# Editing a minibinder against a GYD domain protein

The target is a GYD domain superfamily protein from the TACK group of archaea, possibly one domain of a longer chain.

Target sequence: MYFVTLVKFRKKPSKEDFEEFDKLEKEFSKKGLKILQDLYTLGRYDNVMVIEAPDEKTVMSFLLRQSHVVATETLTAIPKEEARRLT

The starting design, a 92-residue minibinder: GLEDLGLTAEEEEIYKNPLEDGEYEILITFKDLTDKETGFRFSFAALFVYSEDDDEPNVYYQFHDENGEPLDDDEVEEYKDKLINYAKSLIS

Computed backbone of the complex, before any changes:
Amino acid sequence: MYFVTLVKFRKKPSKEDFEEFDKLEKEFSKKGLKILQDLYTLGRYDNVMVIEAPDEKTVMSFLLRQSHVVATETLTAIPKEEARRLT
Amino acid sequence: GLEDLGLTAEEEEIYKNPLEDGEYEILITFKDLTDKETGFRFSFAALFVYSEDDDEPNVYYQFHDENGEPLDDDEVEEYKDKLINYAKSLIS
């Protein structure tokens, strides 16, 4: 399944926060979580991720582990070709 | 339960997953919560992470409005401790 996560930082991430993110990404990759795009943005949001994962719960756990640093909104997403077949 | 807190929920879910090094996590979600007195609608998720080094779990949580946007701490202050404590009671 595909997800788009919109991120606002609650604080400026420290070096330790980035190291924890890297550790968690490796840990959750074993559960099938893959970050396909990871972009820092200007404007309303600070970061946008495109995530492939087995289910929403895997994404929720990954993001909640970082909830002291990030506030997130996650959208379930489907590829264009799949969306096209729904008509 | 939630009714004693003045809340209703359409869905409560509990998931327990192993982690590395003897750690495990419990994810608890409450979807479509409604405050019965005010009609305020929101969602809450809590994650309890248990490790062998600590007697108490690490607790992570987030609230979202009915549109899926994160809520600020001052918007949910009256619910935070009540829902964390209630969620923890479901797993003990």

The site centres on a target helix bearing Lys57, Met60, Ser61, Leu64 and Arg65, flanked by another helix and a strand. The binder meets it mainly with its own strands. Structures and outcomes alike are computed predictions, and none has been checked by experiment. Each step edits the best design so far, and edits are kept only when they come out ahead.

## Q62V + G68E

Binder Gln62 grazes several target residues, including Leu64, while binder Gly68 brushes target Thr72 and Glu73. Do valine and glutamate serve better?

The pair comes out behind in the prediction. Val62 settles against target Leu64, and binder Glu13 gains a salt bridge to target Lys57, but binder Lys31 loses its bridge to target Glu56. Placing Glu68 near the target's acidic Glu73 may also cost something.

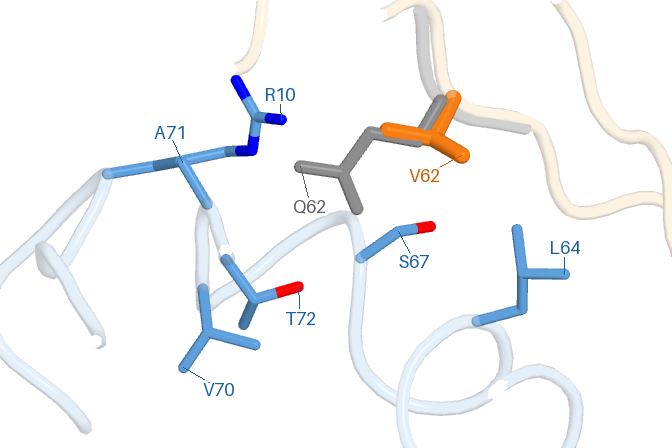
Q62V, with the old side chain gray, the new one orange, and target residues including Leu64 and Thr72 blue. Throughout, dashed lines are the polar contacts of just the one model drawn; the text follows the consensus of the predictions, so the two can differ.

## E69R

Binder Glu69, in a loop, forms a salt bridge with target Arg44 but sits near target Glu73. What does reversing its charge do?

This edit comes out ahead in the prediction and is kept. Arg69 has no bridge and only skims target Glu73, so relief from repulsion probably outweighs the lost pairing.

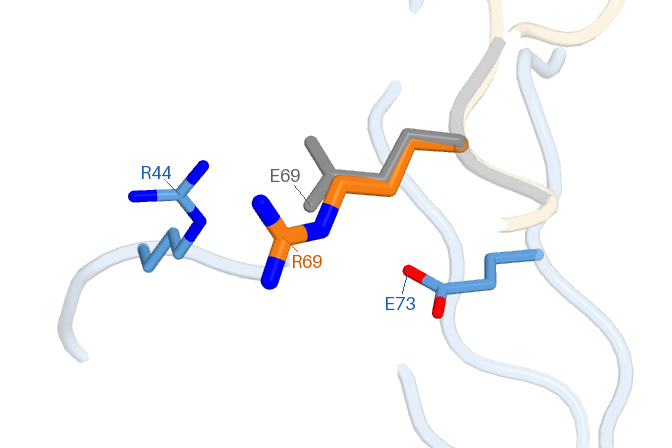
E69R beside target Arg44 and Glu73.

## Y15H + E25K

Binder Tyr15 rests on target Lys57, and binder Glu25 hydrogen-bonds to target Ser61. Can histidine and lysine take over?

The prediction puts this variant far behind. It cannot be placed reliably, so its contacts are unknown. A smaller ring may cover Lys57 less well, and an added lysine may be unwelcome beside this largely basic helix.

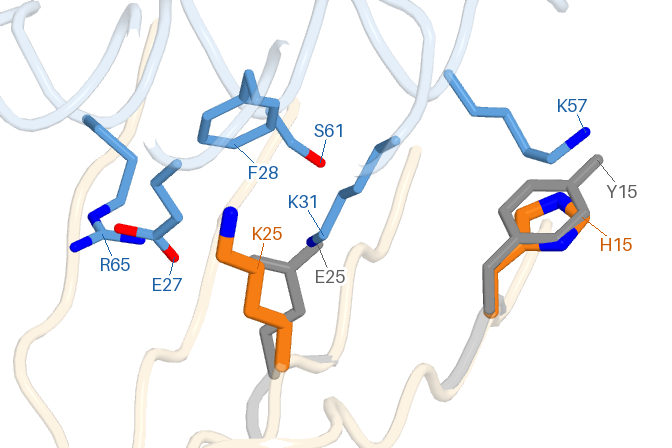
Y15H + E25K laid onto the earlier pose, with target residues including Lys57, Ser61 and Arg65.

## E25Y + L27Y

Along the binder's second strand, Glu25 bonds to target Ser61 and Leu27 leans on target Lys57. What if both become tyrosine?

The design comes out behind. Tyr25 lies against target Ser61, and Tyr27 spans target Lys57, Met60 and Leu64. However, binder Thr29 leaves target Met60, and binder Tyr61 loses its backbone hydrogen bond to target Ser67. The rings may wedge neighbouring contacts apart.

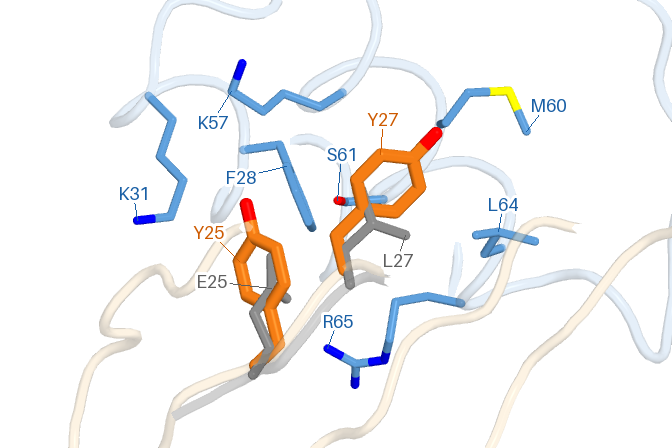
E25Y + L27Y among target residues including Lys57, Met60, Ser61 and Leu64.

## L27A + A45G

Binder Leu27 meets target Lys57, while binder Ala45 lightly contacts target Met60 and Leu64. How does trimming both play out?

It leaves the design behind in the prediction. Ala27 only grazes target Met60, and Gly45 only grazes target Leu64. Although binder Tyr15 now reaches Met60, the smaller residues probably cover this nonpolar patch poorly, and glycine can loosen a strand.

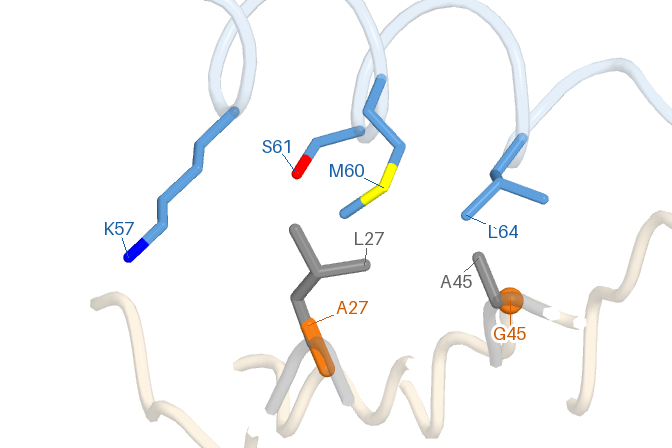
L27A + A45G facing target Lys57, Met60, Ser61 and Leu64.

## Y60Q + P70K

Binder Tyr60, on the fifth strand, lies across target Leu64 and Arg65, and the binder's loop residue Pro70 sits against target Ala71 and Thr72. Do flexible polar side chains suit these places?

Together they come out far behind, with no dependable pose. Removing both rings may sacrifice packing and loop rigidity at once.

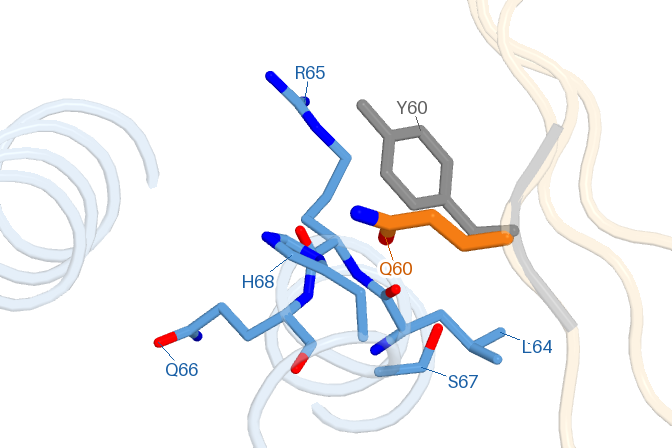
Y60Q laid onto the earlier pose, beside target Leu64 through His68.

## L19A + L47W

Binder Leu19 brushes target Glu27, Lys31 and Arg65, while binder Leu47, on the fourth strand, nestles among target Ser61, Leu64 and Arg65. What follows from shrinking the first and enlarging the second?

The variant falls far behind in the prediction, and its placement is uncertain. Tryptophan may be too bulky for this central spot, though its effect cannot be separated from the alanine's.

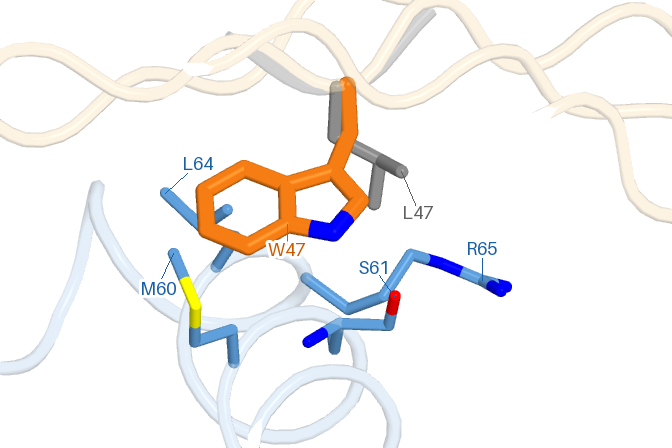
L47W laid onto the earlier pose, against target Met60, Ser61, Leu64 and Arg65.

## K31R + Y60Q

Binder Lys31 pairs with target Glu56, and binder Tyr60 covers target Leu64 and Arg65. How does glutamine fare alongside a charge-preserving edit?

This combination comes out behind. Arg31 keeps the salt bridge. Gln60 still meets target Leu64 and hydrogen-bonds to target Ser67 and His68, but no longer covers Arg65, which suggests that the new bonds do not replace the ring.

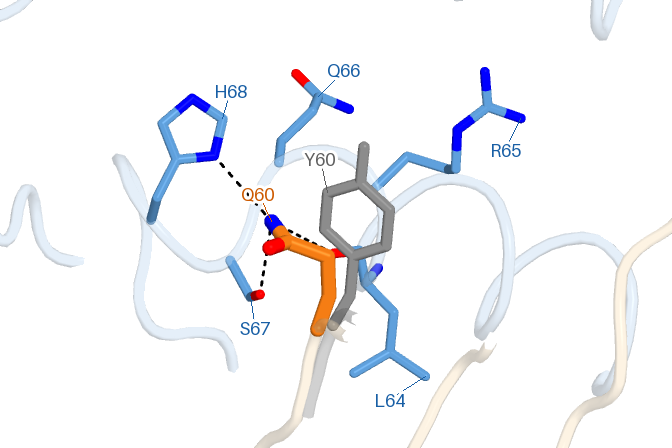
Y60Q with target Leu64, Arg65, Gln66, Ser67 and His68.

## E25G + Y60R

Binder Glu25 holds target Ser61, near where binder Tyr60 meets target Leu64 and Arg65. What do glycine and arginine make of these positions?

They put the design behind in the prediction. Gly25 has no lasting contact. Arg60 touches target Leu64 and bonds to target His68 and the Arg65 backbone. The lost Ser61 bond, the lost ring or both could be responsible.

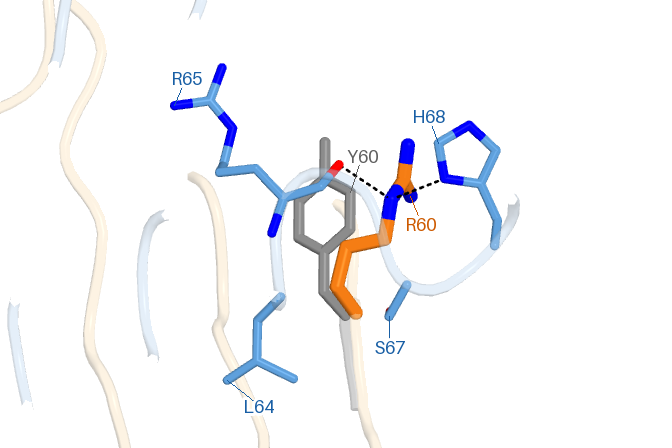
Y60R with target Leu64, Arg65, Ser67 and His68.

## L33M

Binder Leu33, on the third strand, has no lasting contact with the target. Does methionine change anything?

The prediction is about level, so leucine stays. Met33 also remains off the interface, and a new salt bridge between binder Glu25 and target Lys31 brings no evident gain.

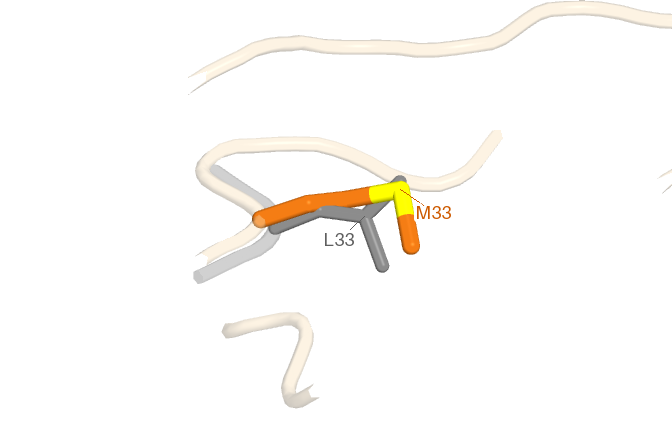
L33M, with no target residue close enough to draw.

## N58K + Q62N

Binder Asn58 makes no regular target contact, while binder Gln62, in the best design so far, hydrogen-bonds to target Thr72 and the Val70 backbone. What comes of adding a charge and shortening the amide?

The pair comes out ahead in the prediction, and both edits carry forward. Asn62 trades those bonds for a seat against target Leu64, while Lys58 finds no steady partner. Covering Leu64 may help, but Val62 did that in a variant that fell behind, so the contacts do not fully explain the gain.

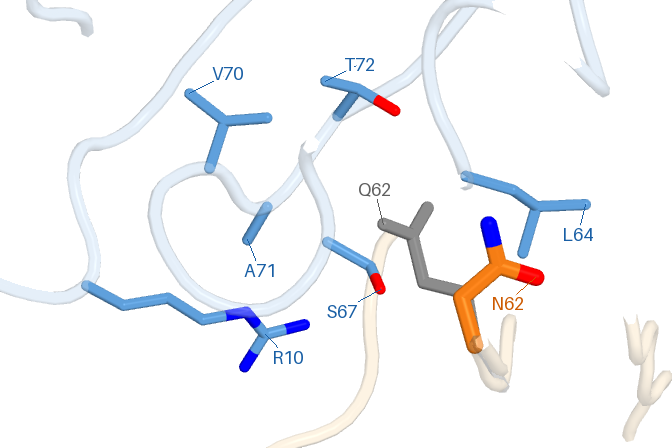
Q62N among target residues including Leu64, Val70 and Thr72.

## E13D + I28V

Neither Glu13 nor Ile28 of the binder consistently reaches the target. Does removing a carbon from each matter?

The design comes out roughly even, and neither edit is kept. Both new residues stay clear of the target, probably explaining the indifference.

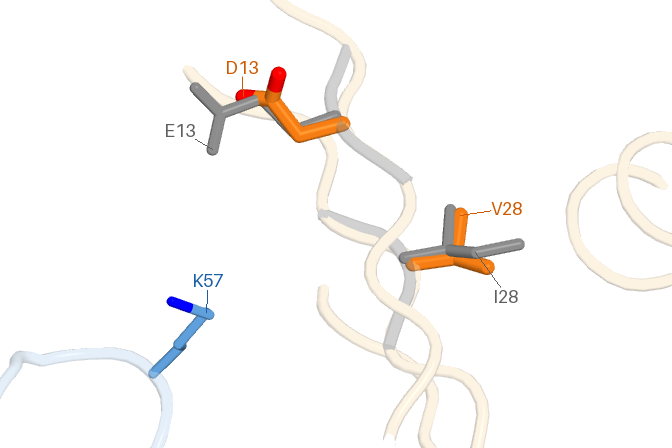
E13D + I28V with target Lys57.

## E20F + N62S

Binder Glu20 forms a salt bridge with target Lys30, and binder Asn62 rests on target Leu64. How do phenylalanine and serine compare?

They come out behind in the prediction. Phe20 lies along target Glu27 and Lys30 without the charge pairing, and Ser62 scarcely reaches Leu64. Either loss could account for the result.

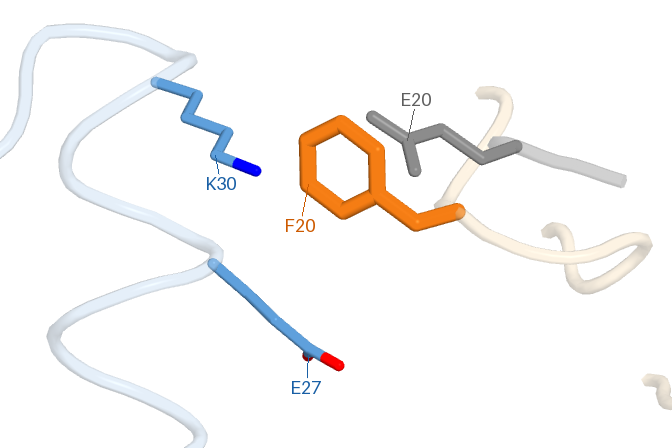
E20F beside target Glu27 and Lys30.

## L19Y + L27E

Binder Leu19 just reaches target Lys31, and binder Leu27 lies against target Lys57. Would tyrosine and glutamate suit these lysines better?

This step lands far behind in the prediction. Tyr19 rests on target Lys31 and hydrogen-bonds to target Arg65. Glu27 bonds to target Ser61 instead of pairing with Lys57, so a charge stranded beside the nonpolar patch is a plausible cause.

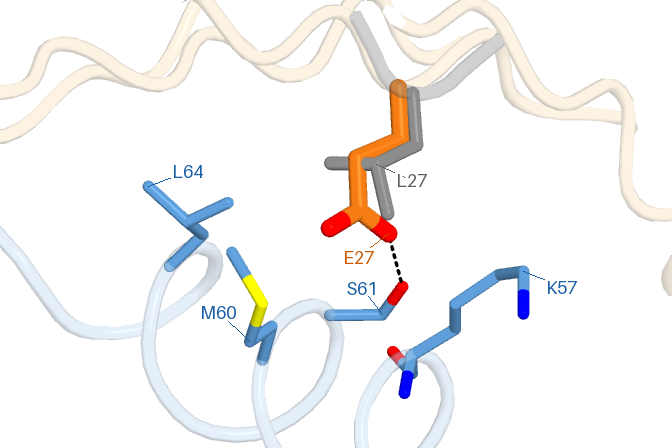
L27E facing target Lys57, Met60, Ser61 and Leu64.

## N17S + E23R

Binder Asn17 grazes target Lys31, and binder Glu23 has no regular target partner. What happens with serine and arginine?

The prediction puts the pair ahead, and both edits are kept. Ser17 still only grazes Lys31, whereas Arg23 forms a salt bridge with target Glu27, despite lying near target Arg65. Binder Glu20 also settles against target Lys30. The new bridge is a likely contributor, though neither edit is tested alone.

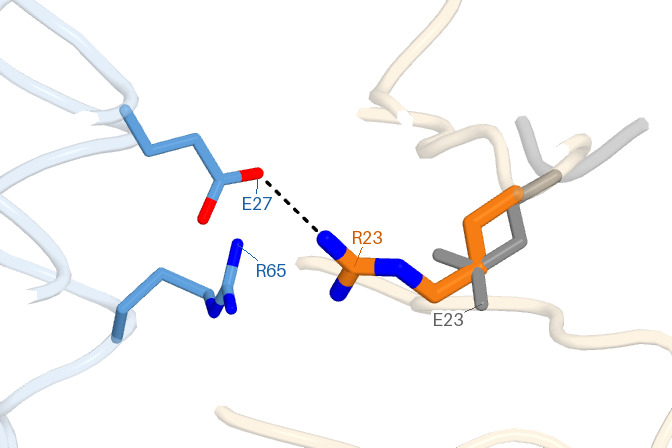
E23R with target Glu27 and Arg65.

## K31F

Binder Lys31 by now only brushes target Glu56. Does an aromatic ring do more there?

It comes out about level and is not kept. Phe31 makes no lasting contact, and binder Thr29 slips off target Met60. The lysine apparently contributes little at this stage.

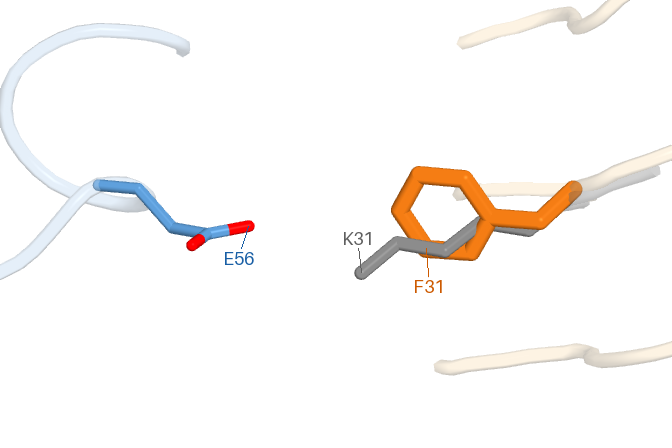
K31F near target Glu56.

## E69R + N58K + Q62N + N17S + E23R

The best design overall carries these edits. It comes out far ahead of the start in the prediction, with a confidently modelled interface.

Final sequence: GLEDLGLTAEEEEIYKSPLEDGRYEILITFKDLTDKETGFRFSFAALFVYSEDDDEPKVYYNFHDENGRPLDDDEVEEYKDKLINYAKSLIS

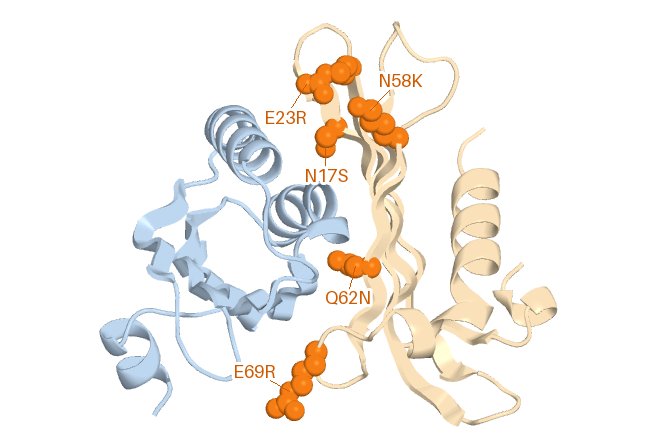
The final complex, with the target pale blue, the binder pale orange and side chains that differ from the start as orange spheres.

## What this target wants from a binder

The predictions favor a close-fitting nonpolar surface over the target helix from Lys57 to Arg65, supplied by binder Tyr15, Leu27, Ala45, Leu47, Val49 and Tyr60. They favor medium-sized hydrophobic side chains at binder positions 27 and 47, an aromatic ring at 60 and a compact amide at 62, though these readings rest on paired edits. Binder His64 and Pro70 hold the neighbouring target strand.

Around the rim, the predictions favor matched polar partners: binder Glu20 with target Lys30, binder Arg23 with target Glu27, and binder Glu25 with target Ser61. The only gain traced to a single edit comes from arginine replacing binder Glu69 near target Glu73.

They disfavor enlarging or hollowing out the central side chains, placing an acid at binder position 27, and trading the ring of binder Tyr60 for extra hydrogen bonds.